Designing a minibinder for ribosomal protein uS15

The site on cyanobacterial small ribosomal subunit protein uS15 poses a chemical problem. Its largely helical surface mixes positively charged lysines and arginines with greasy leucines, isoleucines and valines, and a binder has to accommodate both.

Target: MALLQERKLEIFSEYQKHPTDTGSSDVQVALLTERVNQLTTHLKLHPKDFSSRRSLLKIIGQRKRLLAYVRNQDRAHYKQLIQSLGVRG

Starting binder, 94 residues: MSLFEKFALEVDKLFDFYLDEFKKHPNDPKLRARIKKESTKIADKFYKQGLSLDDFAEVGLALDKVAQKGGIEGQLALIMRNALVDFIVEAKSQ

Structure prediction before any mutation:
């Protein structure tokens, strides 16, 4: 399942606030979060799509590593980012 | 030991516990259902203790690597991985 072009533009607009290291990571985390949401919705409707199950696990792992990077750079910004995205944990 | 490490250990113990029985009856639907149920119980237990869905995904990826190797061990790992994916999907839907 691919991210819609319109949704990509919204994410870039919302999360590309400054040309900084964390700004690029914020966009990547937001795109991965949108992908997680799309895959989760898809898998409720198509639970036997094993390729998408594997993709979901990989994308969550990628996002976790990027969030760890953001947290190490600026913990206050990290807290704002996870609140904005609704990420638990 | 971290909550993540405790979870990974319980998943590994469950895998080892069922391996011999699964080798004997790999296509038994009741055994497959029991393994899935027990995997879900472990996931629910740790979720209630605060384990993140991202940590479930990391263990799911480890099981997926075993599953990709195939064979009886791979089939067992696949059942357990699918239980964790089902748990992640259900938890995010609430």
């Amino acid at each position: 399942m691919a991210l819609l072009q319109e949704r990509k533009l919204e994410i870039f607009s919302e999360y590309q606030k400054h040309p900084t290291d964390t700004g690029s990571s914020d966009v990547q985390v937001a795109l991965l979060t949108e992908r997680v949401n799309q895959l989760t919705t898809h898998l409720k409707l198509h639970p036997k799509d094993f390729s998408s199950r594997r993709s979901l696990l990989k994308i969550i792992g990628q996002r976790k590593r990027l969030l760890a990077y953001v947290r190490n750079q600026d913990r206050a910004h990290y807290k704002q980012l996870i609140q904005s995205l609704g990420v638990r944990g | 030991m971290s909550l993540f490490e405790k979870f990974a250990l319980e998943v590994d113990k469950l895998f080892d516990f069922y391996l011999d029985e699964f080798k004997k009856h790999p296509n038994d639907p009741k055994l497959r259902a029991r393994i899935k149920k027990e995997s879900t119980k472990i996931a629910d237990k740790f979720y209630k203790q605060g384990l993140s869905l991202d940590d479930f995904a990391e263990v799911g990826l480890a099981l997926d690597k075993v599953a990709q190797k195939g064979g009886i061990e791979g089939q067992l790992a696949l059942i357990m991985r699918n239980a964790l994916v089902d748990f992640i999907v259900e938890a995010k839907s609430q």

Nothing here has been assayed: all structures and effects on binding are model predictions. Each trial makes substitutions in the incumbent, the best binder so far. The first incumbent is the starting binder, which the model cannot place reliably on the target.

Trial 1. Problem: Would changing aspartate 86 to tyrosine make a stronger or a weaker candidate? Solution: Weaker, the model suggests. The binder's fourth helix trades a negative charge for an aromatic ring. Neither version docks convincingly, so contacts cannot explain the decline.

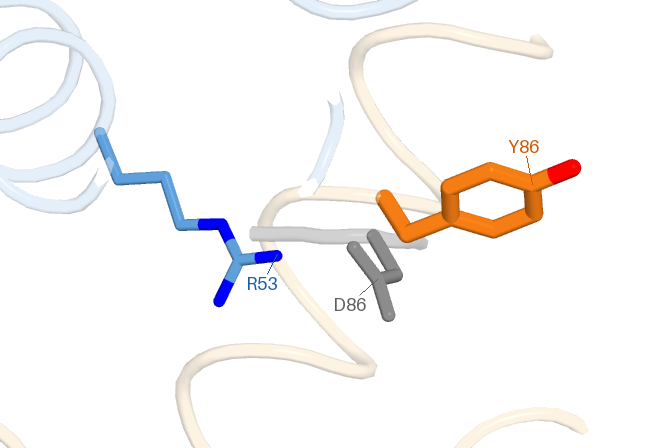
Aspartate 86 to tyrosine beside target Arg53, with the old side chain gray, the new one orange and target residues blue. These views use one predicted model apiece and draw its polar contacts as dashes; a bond that most other predictions lack is treated as absent in the text.

Trial 2. Problem: How should glutamine 68 to leucine, with isoleucine 88 to lysine, rank against the incumbent? Solution: Below it in predicted binding. The third helix gains a hydrophobic side chain and the fourth loses one, but the placement remains too uncertain to interpret.

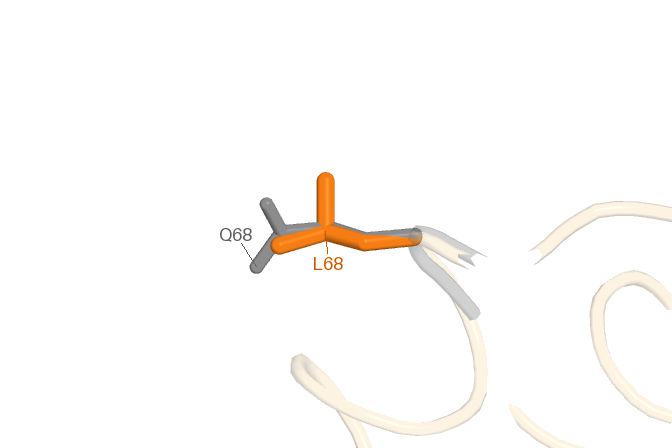
Glutamine 68 to leucine, with the old binder laid onto the new pose and no target residue near enough to draw.

Trial 3. Problem: Is glutamine 68 to arginine, with lysine 92 to asparagine, an upgrade? Solution: Yes, a large predicted upgrade, and both are carried forward. The binder now has a credible pose. Its Asn92 hydrogen-bonds to target Asn37 and Thr40, resting against the latter, while its Arg68 lies against target Arg54 despite their like charges. A neutral amide plausibly suits that polar patch better than lysine, but the credit cannot be divided.

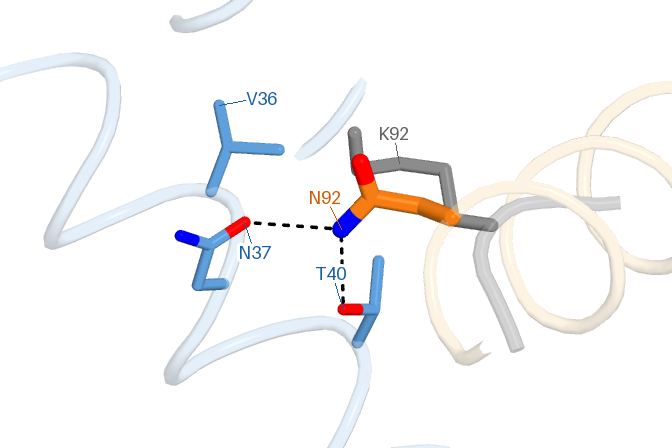
Lysine 92 to asparagine, with target Val36, Asn37 and Thr40.

Trial 4. Problem: Would changing lysine 69 to arginine let the variant outcompete the incumbent? Solution: Plausibly not; the model has them evenly matched. This third-helix position keeps its charge, and neither side chain makes lasting contact with the target. Lys69 stays.

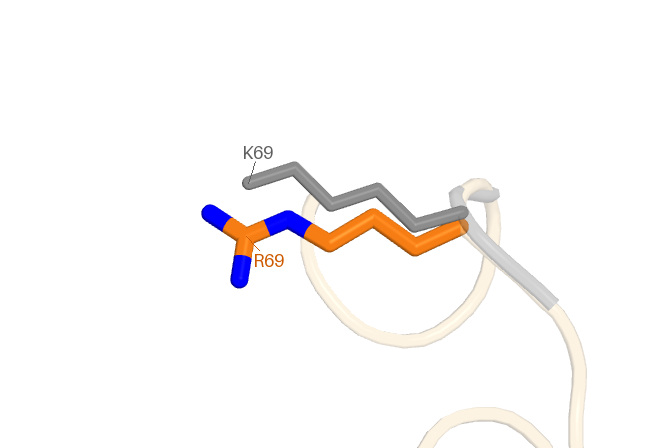
Lysine 69 to arginine, with no target residue near enough to draw.

Trial 5. Problem: Would glycine 50 to glutamate, with asparagine 92 to histidine, give a stronger or a weaker candidate? Solution: Weaker, by prediction. Binder loop position 50 only grazes target Arg88 either way. His92 keeps the hydrogen bond to target Asn37 and leans on Val36 and Thr40, but no longer hydrogen-bonds to Thr40. Binder Glu90 also loses its salt bridge to target Lys44. These losses may outweigh the end of a like-charge encounter between binder Arg81 and target Arg53.

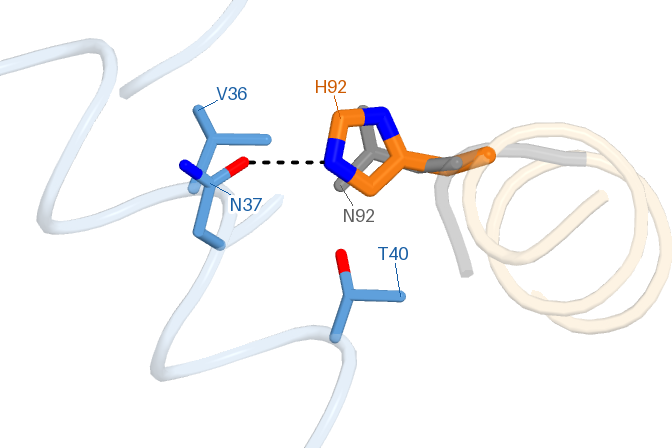
Asparagine 92 to histidine, with target Val36, Asn37 and Thr40.

Trial 6. Problem: Where should leucine 53 to phenylalanine, with asparagine 82 to aspartate, rank? Solution: Below the incumbent in the model. Binder Asp82 keeps the backbone hydrogen bond with target Arg53 and adds packing and a salt bridge. Phe53, in the third helix, just brushes target Ile60, as leucine does. Binder Ala57 and Ile88 gain packing too, so the contacts leave the decline unexplained.

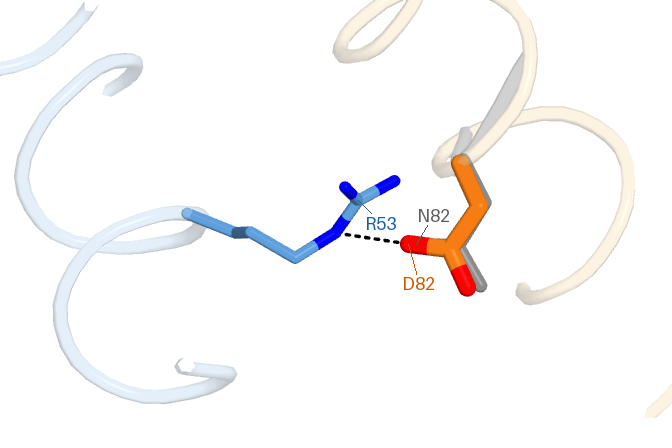
Asparagine 82 to aspartate, with target Arg53.

Trial 7. Problem: Is serine 52 to aspartate, with isoleucine 88 to valine, an upgrade? Solution: No, a large predicted downgrade. Binder loop position 52 still only skims target Arg88 and Gly89. The shorter Val88 keeps faint contact with target Leu56 and Ile60 but misses Leu57. Binder Ala57 gains packing on that leucine, while Arg68 loses its packing on target Arg54. These small shifts do not readily explain so large a fall.

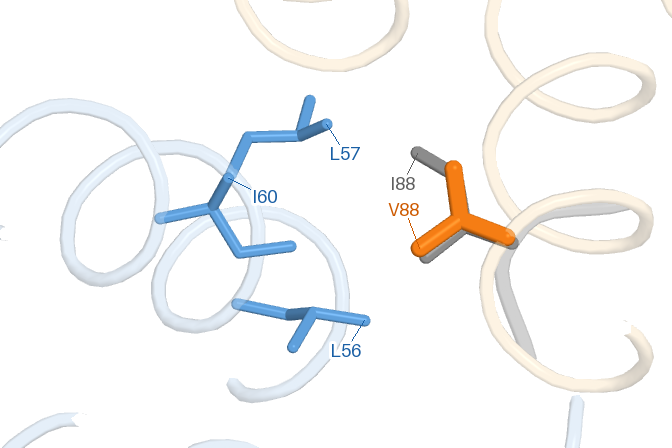
Isoleucine 88 to valine, with target Leu56, Leu57 and Ile60.

Trial 8. Problem: Would glycine 60 to alanine, with lysine 65 to glutamate, outcompete the incumbent? Solution: No, it is expected to lose. Both lie in the third helix, where position 65 has no lasting target contact either way. Ala60 presses on target Leu57, which glycine only grazes. However, binder Arg81 loses its packing on that leucine, and binder Leu61 on target Lys58. The added methyl may hold the helices apart.

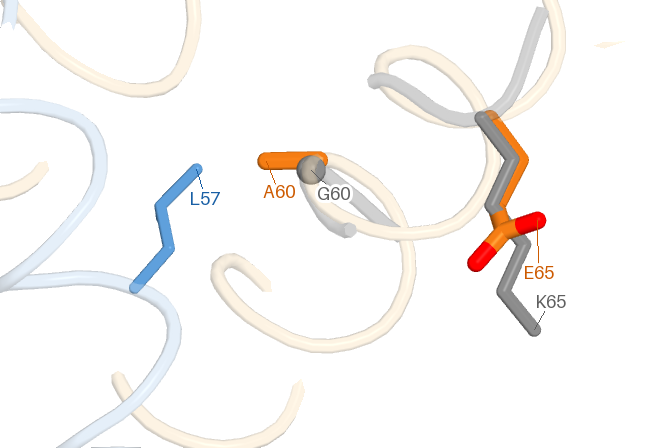
Glycine 60 to alanine and lysine 65 to glutamate, with target Leu57.

Trial 9. Problem: Would leucine 53 to threonine make a stronger or a weaker candidate? Solution: Weaker, according to the model. Both side chains only brush target Ile60, but binder Val89 loses its packing on target Thr40, and binder Asn92 its hydrogen bond to target Asn37. A smaller, more polar residue here may unsettle the seating of the fourth helix.

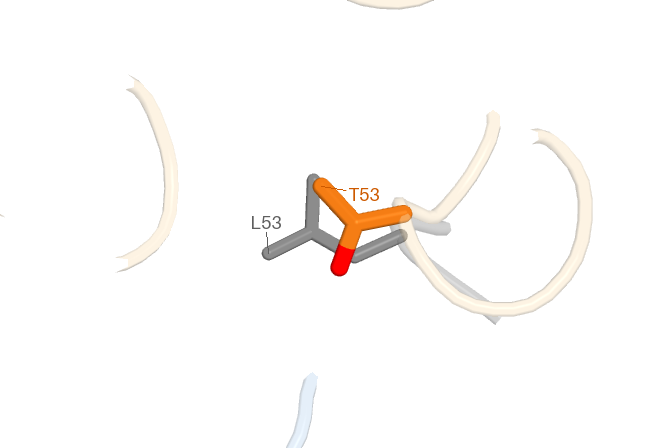
Leucine 53 to threonine, with no target residue near enough to draw.

Trial 10. Problem: How should glycine 60 to valine, with arginine 68 to alanine, rank? Solution: Far below the incumbent in predicted binding. Binder Val60 meets target Leu57, and Leu61 and Arg81 lose the same packing as in trial 8, again suggesting crowding. Binder Ala68 no longer reaches target Arg54, and the salt bridge from binder Asp64 to that arginine also goes. Either substitution could be responsible.

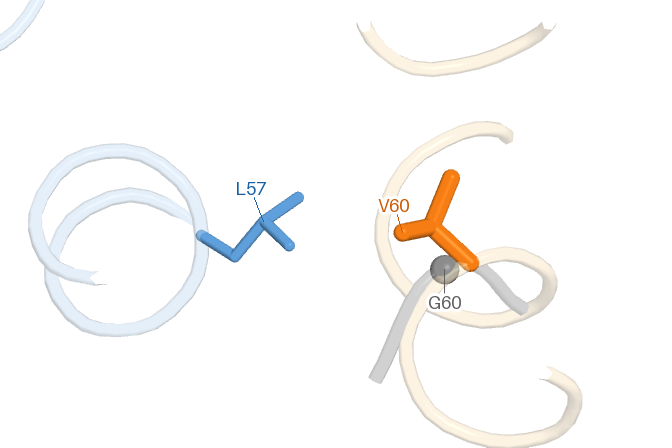
Glycine 60 to valine, with target Leu57.

Trial 11. Problem: Is valine 89 to aspartate an upgrade? Solution: No, a large computed downgrade. Binder Val89 nestles against target Thr40, Leu43 and Lys44, whereas the aspartate variant has no reliable pose at all. Burying a carboxylate among these side chains probably costs more than the nearby lysine's charge can repay.

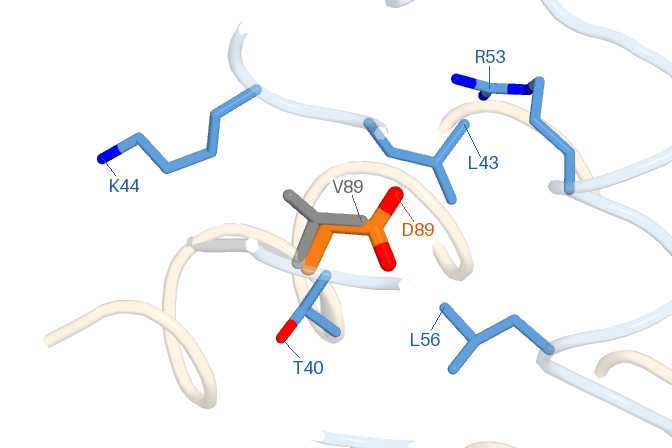
Valine 89 to aspartate, with the variant laid onto the earlier design's pose beside target Thr40, Leu43, Lys44, Arg53 and Leu56.

Trial 12. Problem: Would arginine 81 to lysine let the variant outcompete the incumbent? Solution: Yes, the model expects it would, and Lys81 is carried forward. Both fourth-helix side chains rest on target Leu57, but only arginine brings its charge close to target Arg53. Lysine probably keeps the useful hydrocarbon contact while easing the repulsion.

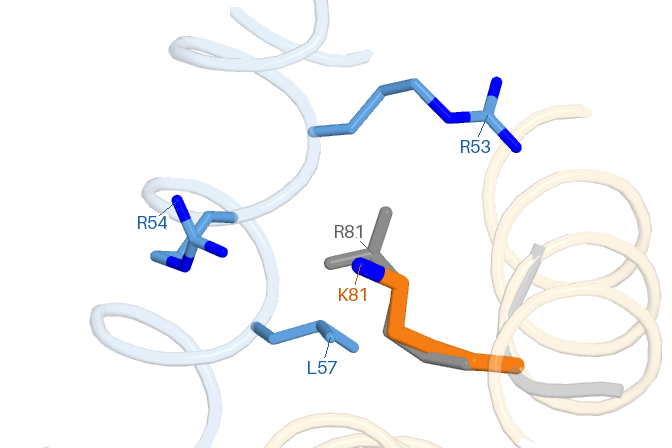
Arginine 81 to lysine, with target Arg53, Arg54 and Leu57.

Trial 13. Problem: Would leucine 53 to methionine, with asparagine 82 to glutamine, give a stronger or a weaker candidate? Solution: Weaker, as modelled. Binder Gln82 keeps asparagine's hydrogen bonding to target Arg53 and adds packing there and on Phe50. Met53 still only grazes target Ile60. Binder Tyr47 loses a hydrogen bond to target Arg88, which may contribute.

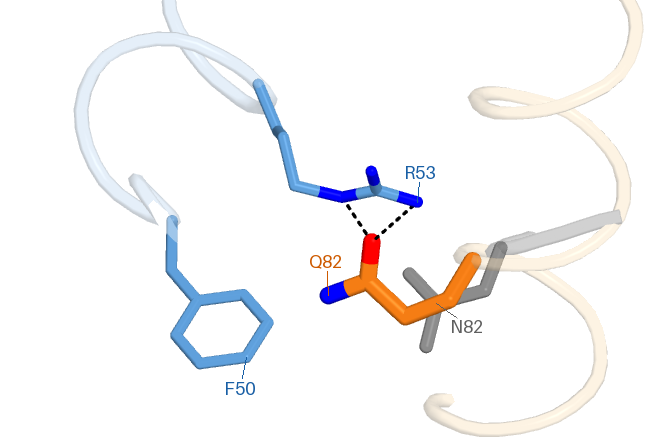
Asparagine 82 to glutamine, with target Phe50 and Arg53.

Trial 14. Problem: Where should phenylalanine 4 to methionine, with alanine 57 to isoleucine, rank? Solution: Far below the incumbent, by prediction. The binder's first helix loses a faint contact with target Lys64. In the third, Ala57 sits on target Ile60, whereas Ile57 also meets Leu57 and Gly61, and binder Leu61 loses its hold on target Leu57. The branched side chain may crowd a close fit, though it is not tested alone.

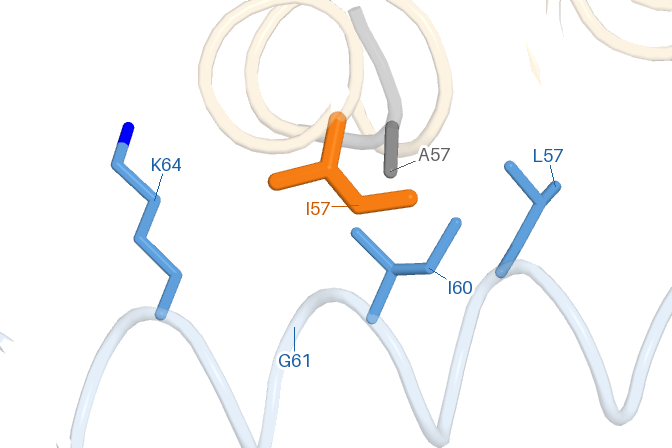
Alanine 57 to isoleucine, with target Leu57, Ile60, Gly61 and Lys64.

Trial 15. Problem: Is leucine 53 to isoleucine, with valine 89 to isoleucine, an upgrade? Solution: Yes, a predicted upgrade, and both are carried forward. Binder Ile89 meets the same target Thr40, Leu43 and Lys44 as valine, perhaps filling the space better. Ile53 lightly touches target Arg63 as well as Ile60. Target Arg88 loses a hydrogen bond from binder Tyr47 but gains a backbone hydrogen bond with Leu51 and packing from Ser52. The gain belongs to the pair.

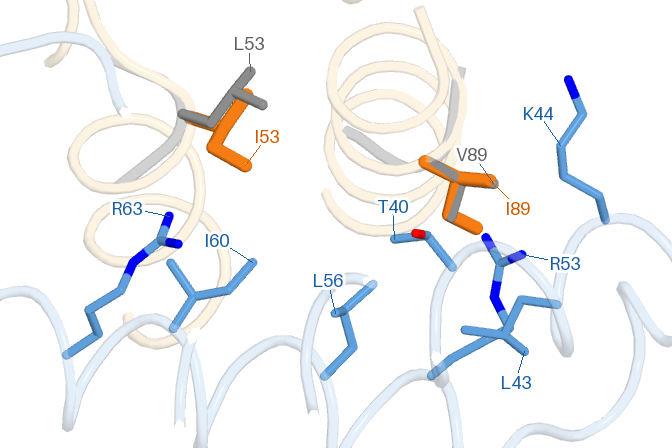
Valine 89 to isoleucine and leucine 53 to isoleucine, with target Thr40, Leu43, Lys44, Arg53, Leu56, Ile60 and Arg63.

Trial 16. Problem: Would lysine 69 to arginine, with asparagine 82 to glutamine, outcompete the incumbent? Solution: Plausibly not; they look evenly matched in the model, and the incumbent stays. Binder position 69 again makes no lasting contact. Gln82 preserves the hydrogen bonding to target Arg53 and reaches Phe50 without evident benefit. This hints that methionine was the liability in trial 13, although the backgrounds differ.

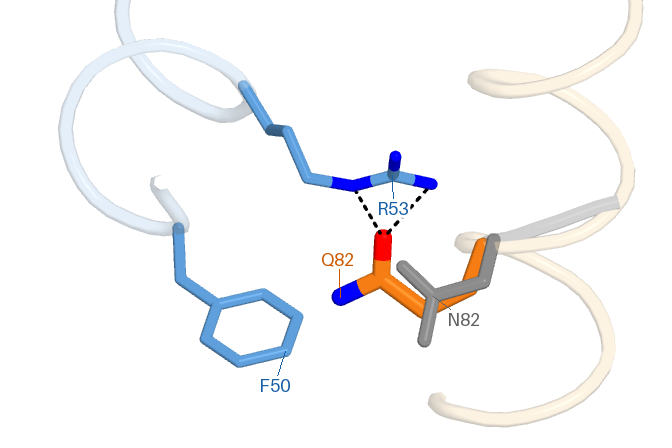
Asparagine 82 to glutamine, with target Phe50 and Arg53.

The best design is that of trial 15, carrying Ile53, Arg68, Lys81, Ile89 and Asn92. Its modelled interface is confident, and its predicted binding is far better than the starting binder's.

Final binder: MSLFEKFALEVDKLFDFYLDEFKKHPNDPKLRARIKKESTKIADKFYKQGLSIDDFAEVGLALDKVARKGGIEGQLALIMKNALVDFIIEANSQ

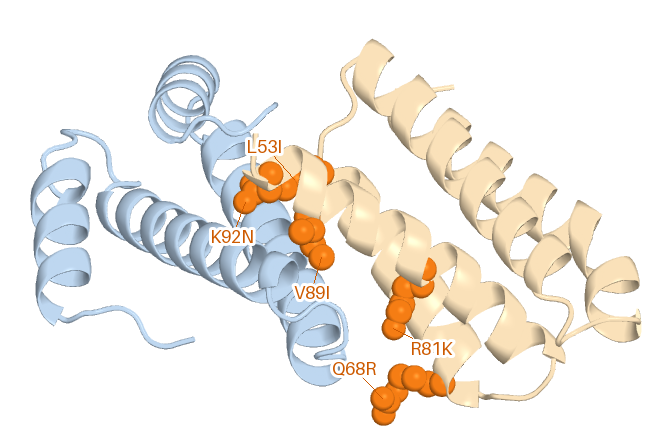
The final complex, with the target pale blue, the binder pale orange and side chains that differ from the start as orange spheres.

What does this target want? The predictions favor a hydrophobic center bordered by acidic and polar groups. Binder Ala57, Leu61, Lys81 and Val85 cover target Leu57 and Ile60, while Ile89 sits against Thr40, Leu43 and Lys44. Around them, binder Asp54 pairs with target Arg63, Asp55 and Glu58 with Lys64, Asp64 with Arg54, Asp86 with Arg53, and Glu90 with Lys44. Binder Tyr47, Leu51 and Ser52 hold target Arg88.

The predictions also favor neutral amides at binder positions 82 and 92, branched hydrocarbon side chains at 53 and 89, and lysine over arginine at 81. Arg68 appears worth keeping despite its like-charged neighbor. They argue against aspartate at 89 and threonine at 53 and, less firmly because those substitutions come in pairs, against added bulk at 57 and 60. An extra contact or salt bridge does not by itself improve predicted binding, so check what the rest of the interface gives up.